The target is a phage GP46 family protein: MGTDAAIDTLRGDYTGERIASLANAVYLRLMTPLGSWWGDTALGSRLHELAREKDVPRIRRLAAQYAEQALAPLLTDGRARAVTVTAAQPHDGRCILHVTVTDATGQQQTYTHPVRVA

We start from a 93-residue minibinder: SVIINFKLGGKNMRFEVESFEKDGKVFIKVVLLEDGKVIFEVLVDVTEIYELIKSGKASLEEVKNKFRKLLKGKESDENILMFIYVLQQRANQ

The predicted pose of the binder on its target:
């Protein structure tokens, strides 16, 4: 069986596809600088702005706020029932976001997302 | 490339998407691992779509439609957007 240029699957059952789709949505919304996508300027976050800030305690609050704002469309369109974001500062020029997304079936996916500060 | 590590129901999940060039063609490779075991893997020749992205002449919707045709309508828009993201990163290198 030769290599097929158009592989017939990103295979998994429908559950696997939903899991991957939600993970991709979370990643893209956190990593993409808000306004930077050519065809969807509302996709993304302000997290990249934190690189210009001092590594002070209020950064945890800003990082969590920016992440919540970026992920809010998942709640609005029903792909998520809940989004919980907490942040930690290891005092090395990073802020670490802990994101938990409860999907429409009640299943939770938990992500760790480091953000550059200063 | 993009690596997304997350937890799902007590399992350690890893989702990997990368692009690479081989024999004048551009590919996307996708792997999903559950507790270190590959449970899903695909390789797609995206050369035509990559050149379209690199040209800067196509709209996002045109590129998405090319992906929908290539993938035979089986992929969510979010997965297609991830592929586009990876190819755009390659084009900007």
């Amino acid at each position: 069986m030769g290599t097929d240029a158009a592989i017939d699957t990103l295979r998994g059952d429908y559950t696997g596809e939903r899991i991957a789709s939600l993970a991709n949505a979370v990643y893209l919304r956190l990593m993409t600088p808000l306004g930077s996508w050519w065809g969807d300027t509302a996709l993304g976050s302000r997290l990249h702005e934190l690189a210009r800030e001092k590594d002070v305690p209020r950064i945890r609050r800003l990082a969590a706020q920016y992440a919540e704002q970026a992920l809010a469309p998942l709640l609005t369109d029903g792909r998520a029932r809940a989004v919980t974001v907490t942040a930690a500062q290891p005092h090395d020029g990073r802020c670490i976001l802990h994101v938990t997304v409860t999907d429409a079936t009640g299943q939770q996916q938990t992500y760790t997302h480091p953000v550059r500060v200063a | 490339s993009v690596i997304i590590n997350f937890k799902l129901g007590g399992k350690n999940m890893r989702f990997e998407v990368e692009s690479f060039e081989k024999d004048g063609k551009v590919f996307i490779k996708v792997v999903l691992l559950e507790d270190g075991k590959v449970i899903f893997e695909v390789l797609v020749d995206v050369t035509e779509i990559y050149e379209l992205i690199k040209s800067g002449k196509a709209s996002l919707e045109e590129v998405k439609n090319k992906f929908r045709k290539l993938l035979k309508g089986k992929e969510s828009d979010e997965n297609i957007l991830m592929f586009i993201y990876v190819l755009q990163q390659r084009a900007n290198q």

The site centers on a helical stretch of the target, from G16 to L28. Binder strand 1 lies against target I19, A23, Y27 and Y111, and pairs its backbone with target T110. Binder helix 3 makes polar contacts with target N24 and R79, and joins helix 2 in covering target W37 and W38.

All structures and binding effects here are inferred by computation, not observed. Each design is compared with the template, the best design up to that point.

## Design 1: I53M

Binder I53, in helix 1, has no steady target contact. Under I53M, predicted affinity holds steady. The methionine reaches target W38, apparently adding little, and the template stays.

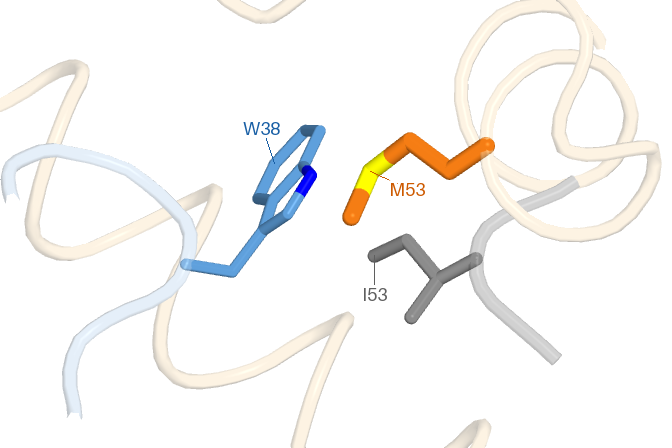
I53M near target W38, with the old side chain gray, the new one orange and the target blue. Each close-up shows one of several predicted models, with close polar atoms joined by dashes; only those that persist from model to model count as bonds in the text.

## Design 2: L43I

Binder L43, in strand 4, also lacks a lasting contact. Computed affinity after L43I stands level with the template's. The similarly nonpolar isoleucine only grazes target M1 and T3, and is not kept.

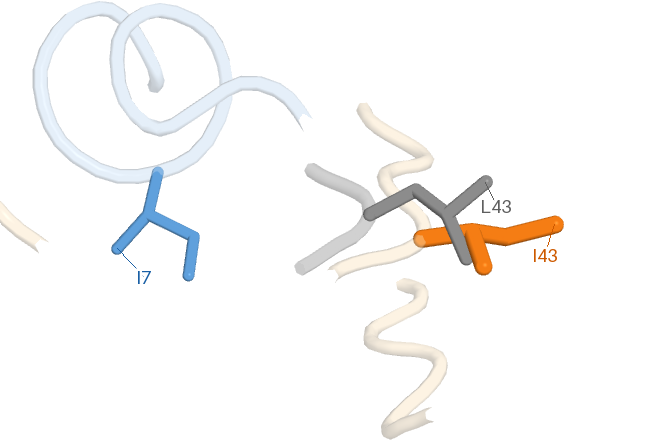
L43I with target I7.

## Design 3: E78D

Binder E78, in helix 3, rests against target S21 and A25 and forms a salt bridge with target R79. The E78D variant is predicted to be better able to bind the target.

Aspartate keeps those contacts and adds a hydrogen bond to target S21, while binder N79 gains one to that serine's backbone. Carrying the same charge on a shorter side chain may let the helix settle more snugly. This becomes the template.

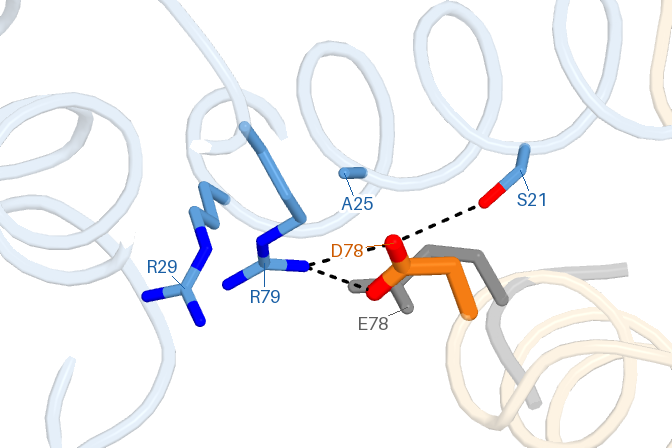
E78D with target S21, A25, R29 and R79.

## Design 4: D78P and L81F

Binder D78 holds target S21, A25 and R79, while binder L81, a turn further along, touches target W37. The modelled complex with D78P and L81F binds far less tightly than the template's.

No reliable pose emerges, so the new contacts are unknown. Proline removes the charge and restricts the backbone, and phenylalanine might crowd the tryptophan, but we cannot separate their effects. Both are dropped.

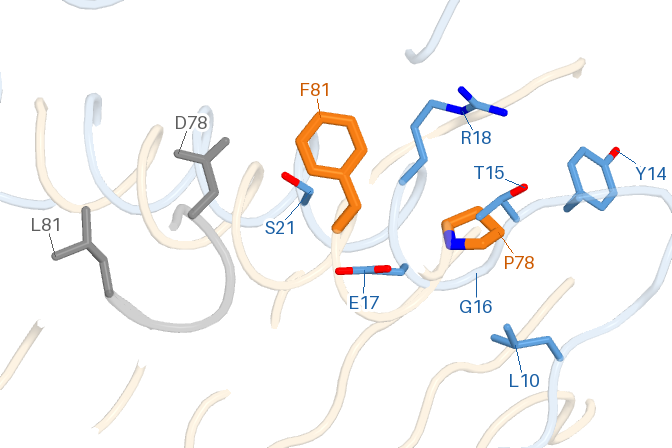
D78P and L81F laid onto the earlier pose, with target residues including E17, R18 and S21.

## Design 5: F15N

Binder F15, in strand 2, lies against target A20 and N24. Under F15N, predicted affinity goes up.

Asparagine still touches target A20 and now hydrogen-bonds to target N24, although binder D78 loses its hydrogen bond to target S21. The target's amide probably prefers a polar partner to an aromatic ring. F15N joins the template.

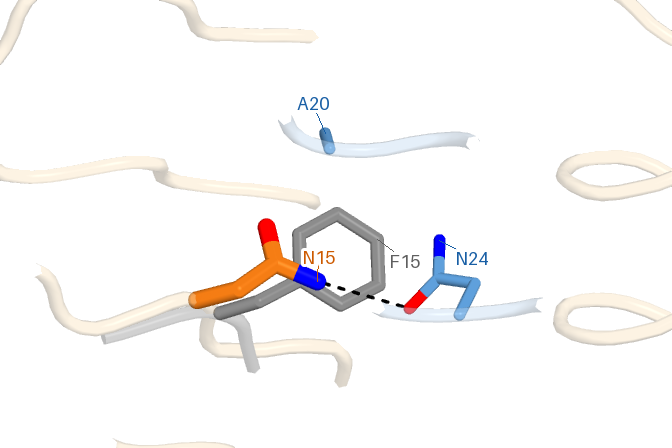
F15N with target A20 and N24.

## Design 6: L8Q and F40K

Binder L8, in strand 1, touches target I19 and Q107. Binder F40, in strand 4, covers target G12, G16, E17 and A20. Expected affinity after L8Q and F40K stands below the template's.

The glutamine hydrogen-bonds to target Q107 and Q109, and the lysine to the backbone of target R18. However, the pose shifts, and binder F6, N15 and L32 lose contacts with the target helix. The new interactions may not repay the lost packing, though neither replacement can be blamed alone. The template stays.

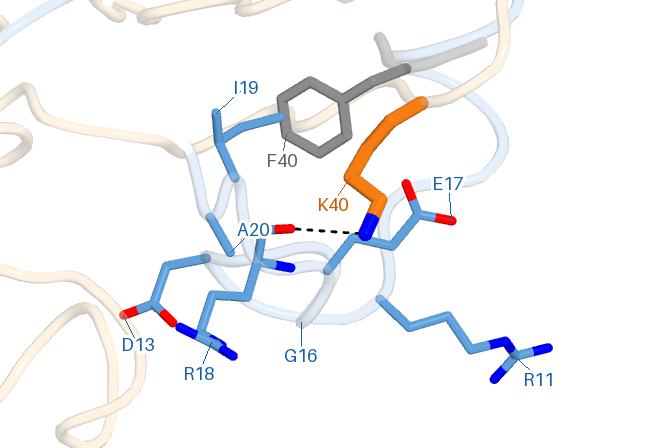
F40K with target residues including G16, E17, R18 and A20.

## Design 7: V63L

Binder V63, in helix 2, touches target W38. The V63L variant is predicted to be just as able to bind. Leucine meets the same ring, suggesting that either aliphatic side chain serves. Valine remains.

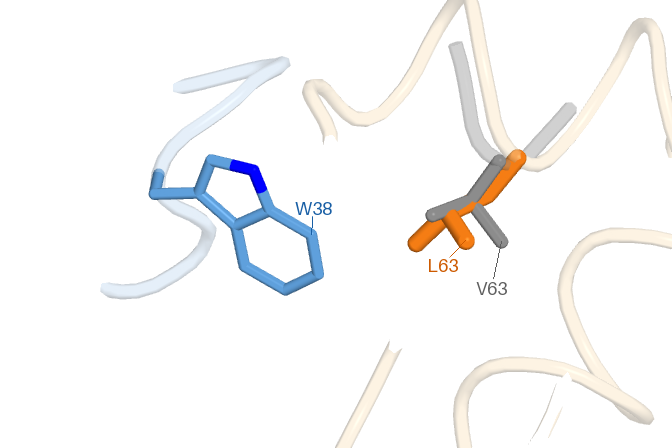
V63L with target W38.

## Design 8: N79Y

Binder N79, in helix 3, hydrogen-bonds to target E17 and N24 and touches target S21. The modelled N79Y complex binds less tightly than the template's.

Tyrosine leans on target E17 and S21 but makes neither hydrogen bond, and binder S76 also loses its bonds to target E17. The bulky ring likely disrupts a closely fitted polar network. Asparagine stays.

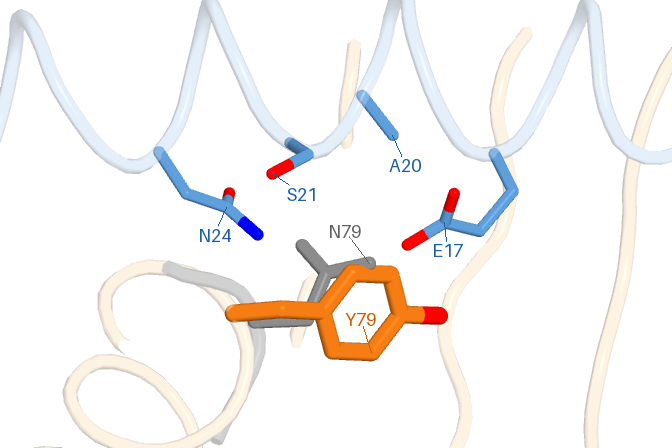
N79Y with target E17, A20, S21 and N24.

## Design 9: A58Y

Binder A58, in a loop, only brushes target W38. Under A58Y, computed affinity holds steady. Despite its size, tyrosine makes the same marginal contact, and it is not kept.

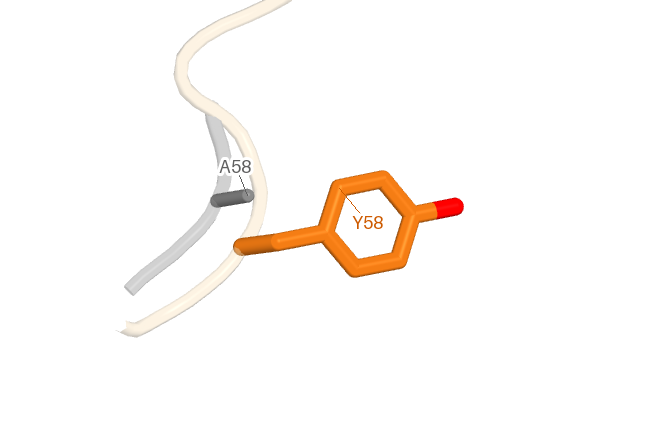
A58Y, with no target residue near enough to draw.

## Design 10: A58V

The same alanine, at the fringe of target W38, now becomes valine. Predicted affinity after A58V stands level with the template's. Contact is again faint, so this position probably contributes little. Alanine remains.

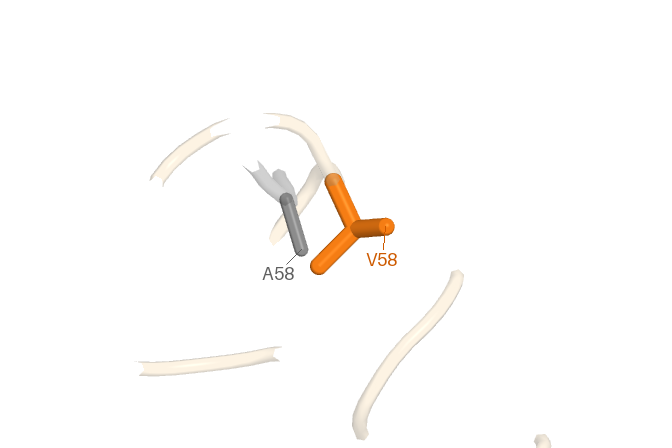
A58V, with no target residue within drawing range.

## Design 11: L43N and E75V

In the current template, binder L43 pairs its backbone with target D8, and binder E75, in a loop, sits near the like charge of target E17. The variant with L43N and E75V is expected to be just as able to bind.

The pose shifts: asparagine has no steady contact, valine skims target T9, L10 and D13, and binder N15 moves from target A20 to Y14. Relief of repulsion may offset the lost contacts. Neither replacement is kept.

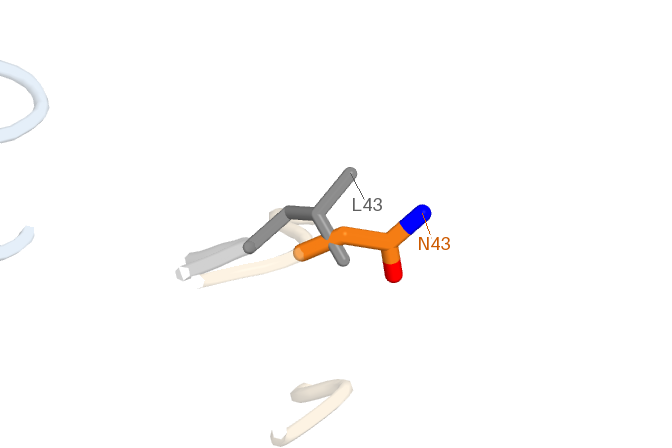
L43N, with the old binder laid onto the new pose and no target residue near enough to draw.

## Design 12: D45E

Binder D45, in strand 4, lightly contacts target T3, A5 and A6. The modelled D45E complex binds as tightly as the template's. The longer acid rests on target A6 and binder K74 reaches target L10, but these contacts bring no evident gain. The template stays.

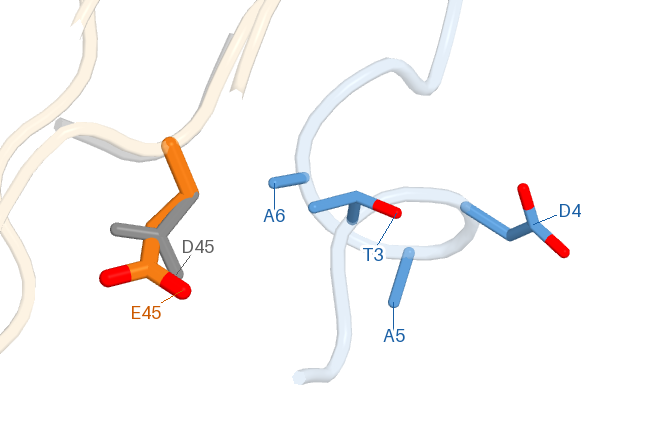
D45E with target T3, D4, A5 and A6.

## Design 13: V30M and D45R

Binder V30, in strand 3, has no steady contact, and binder D45 skirts target T3, A5 and A6. Under V30M and D45R, predicted affinity goes up.

Methionine reaches target A20. Arginine hydrogen-bonds to the backbone of target T3 and pairs its own backbone with target A5. Binder T47 and E48 gain backbone hydrogen bonds to target D4, and binder F27 meets target I7. Methionine may fill a gap, while trading an acid for a base may help the target's acidic N-terminal loop settle. Neither is tested alone, and both enter the template.

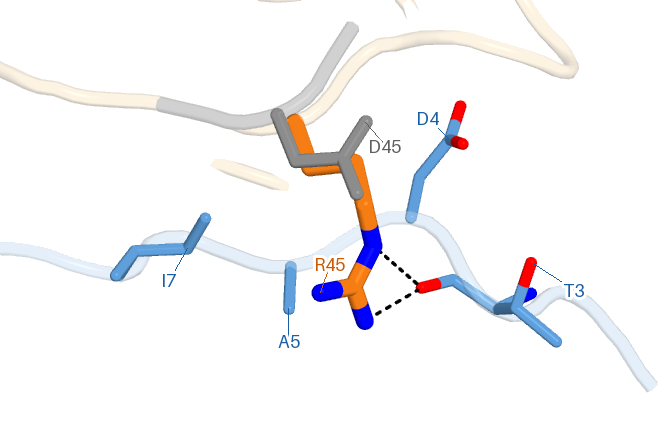
D45R with target T3, D4, A5 and I7.

## Design 14: S59I and K74H

Binder loop residues S59 and K74 graze target W38 and E17, respectively. Computed affinity after S59I and K74H stands level with the template's. Isoleucine still hardly reaches the tryptophan, and histidine lies against target R11. Both positions seem peripheral, and the template stays.

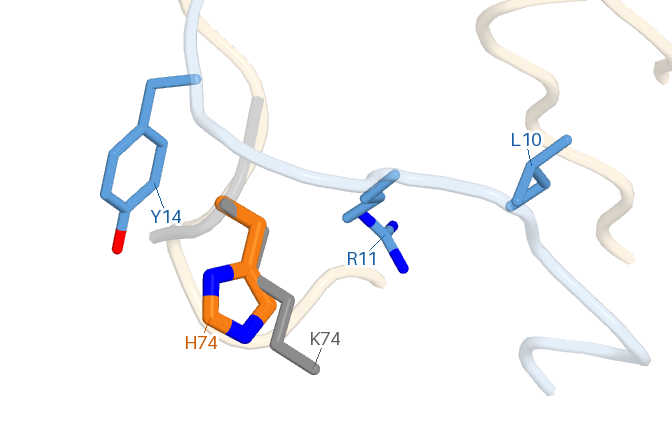
K74H with target L10, R11 and Y14.

## Design 15: E75W and M82H

Binder E75 sits near target E17, while binder M82, in helix 3, fits against target N24, Y27 and L28. The variant with E75W and M82H is predicted to be just as able to bind.

Tryptophan covers target L10 and E17, while histidine keeps target N24 and Y27 but loses L28. A gain and a loss may cancel, or both may be small. Neither replacement is kept.

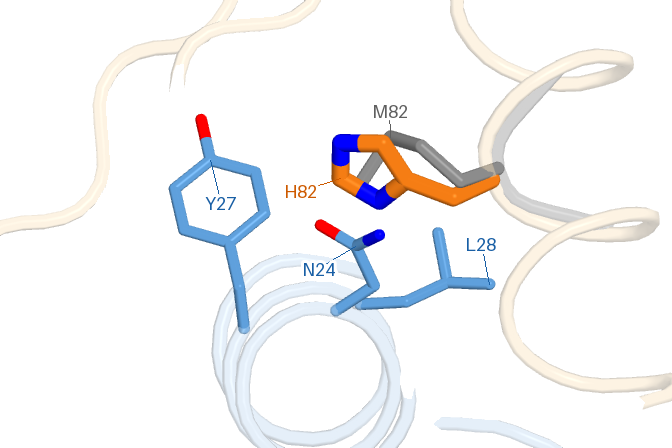
M82H with target N24, Y27 and L28.

## Design 16: L43R

Binder L43 now touches target I7 and pairs its backbone with target I7 and D8. The modelled L43R complex binds as tightly as the template's.

Arginine forms a salt bridge with target D8 and a hydrogen bond to target T9, and the backbone pairing slides to those residues. Binder R45 and T47 lose bonds to target A5 and D4, so one hold on the loop seems traded for another. Leucine stays.

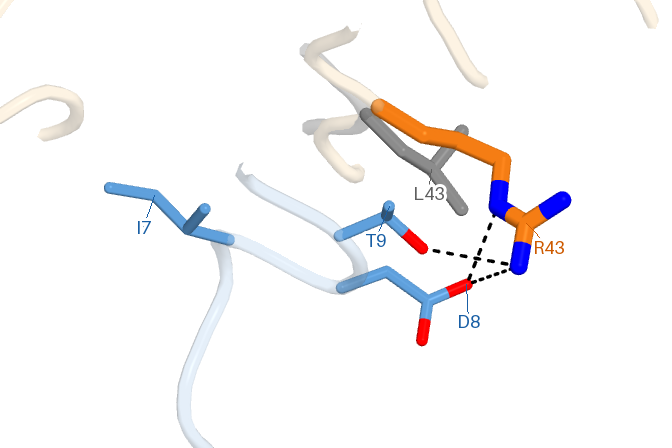
L43R with target I7, D8 and T9.

## What the target wants

The best overall is design 13, which carries F15N, V30M, D45R and E78D and is predicted to bind far better than the start: SVIINFKLGGKNMRNEVESFEKDGKVFIKMVLLEDGKVIFEVLVRVTEIYELIKSGKASLEEVKNKFRKLLKGKESDDNILMFIYVLQQRANQ

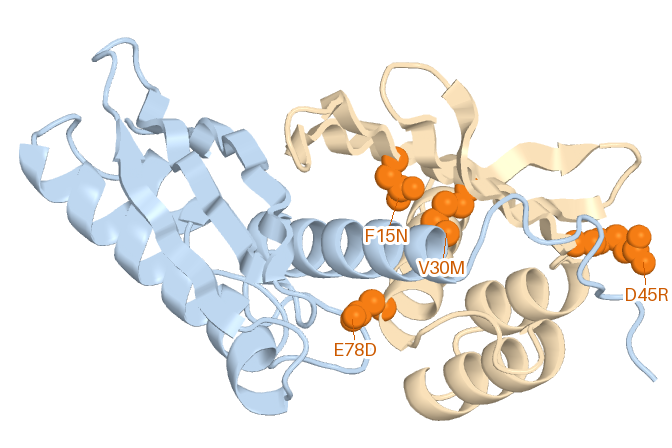
The final complex, with the target pale blue, the binder pale orange and side chains that differ from the start as orange spheres.

The predictions favor short polar side chains facing target S21 and N24: asparagine at binder positions 15 and 79, and aspartate at 78, which also pairs with target R79. They favor binder M30 and R45 together, one reaching target A20 and the other holding the target's N-terminal loop.

Nonpolar contacts carry much of the remaining modelled interface. Binder V2, I4, F6, L8, F40 and M82 line the target helix, while binder L60, L81, I84 and Y85 cover target W37 and W38, although none of these is varied alone.

The predictions argue against a bulky ring at binder position 79, against L8Q with F40K, and most strongly against D78P with L81F. The replacements tried at binder positions 43, 53, 58, 59, 63, 74 and 75 leave expected affinity about level, so an added contact is not by itself a sign of a better design.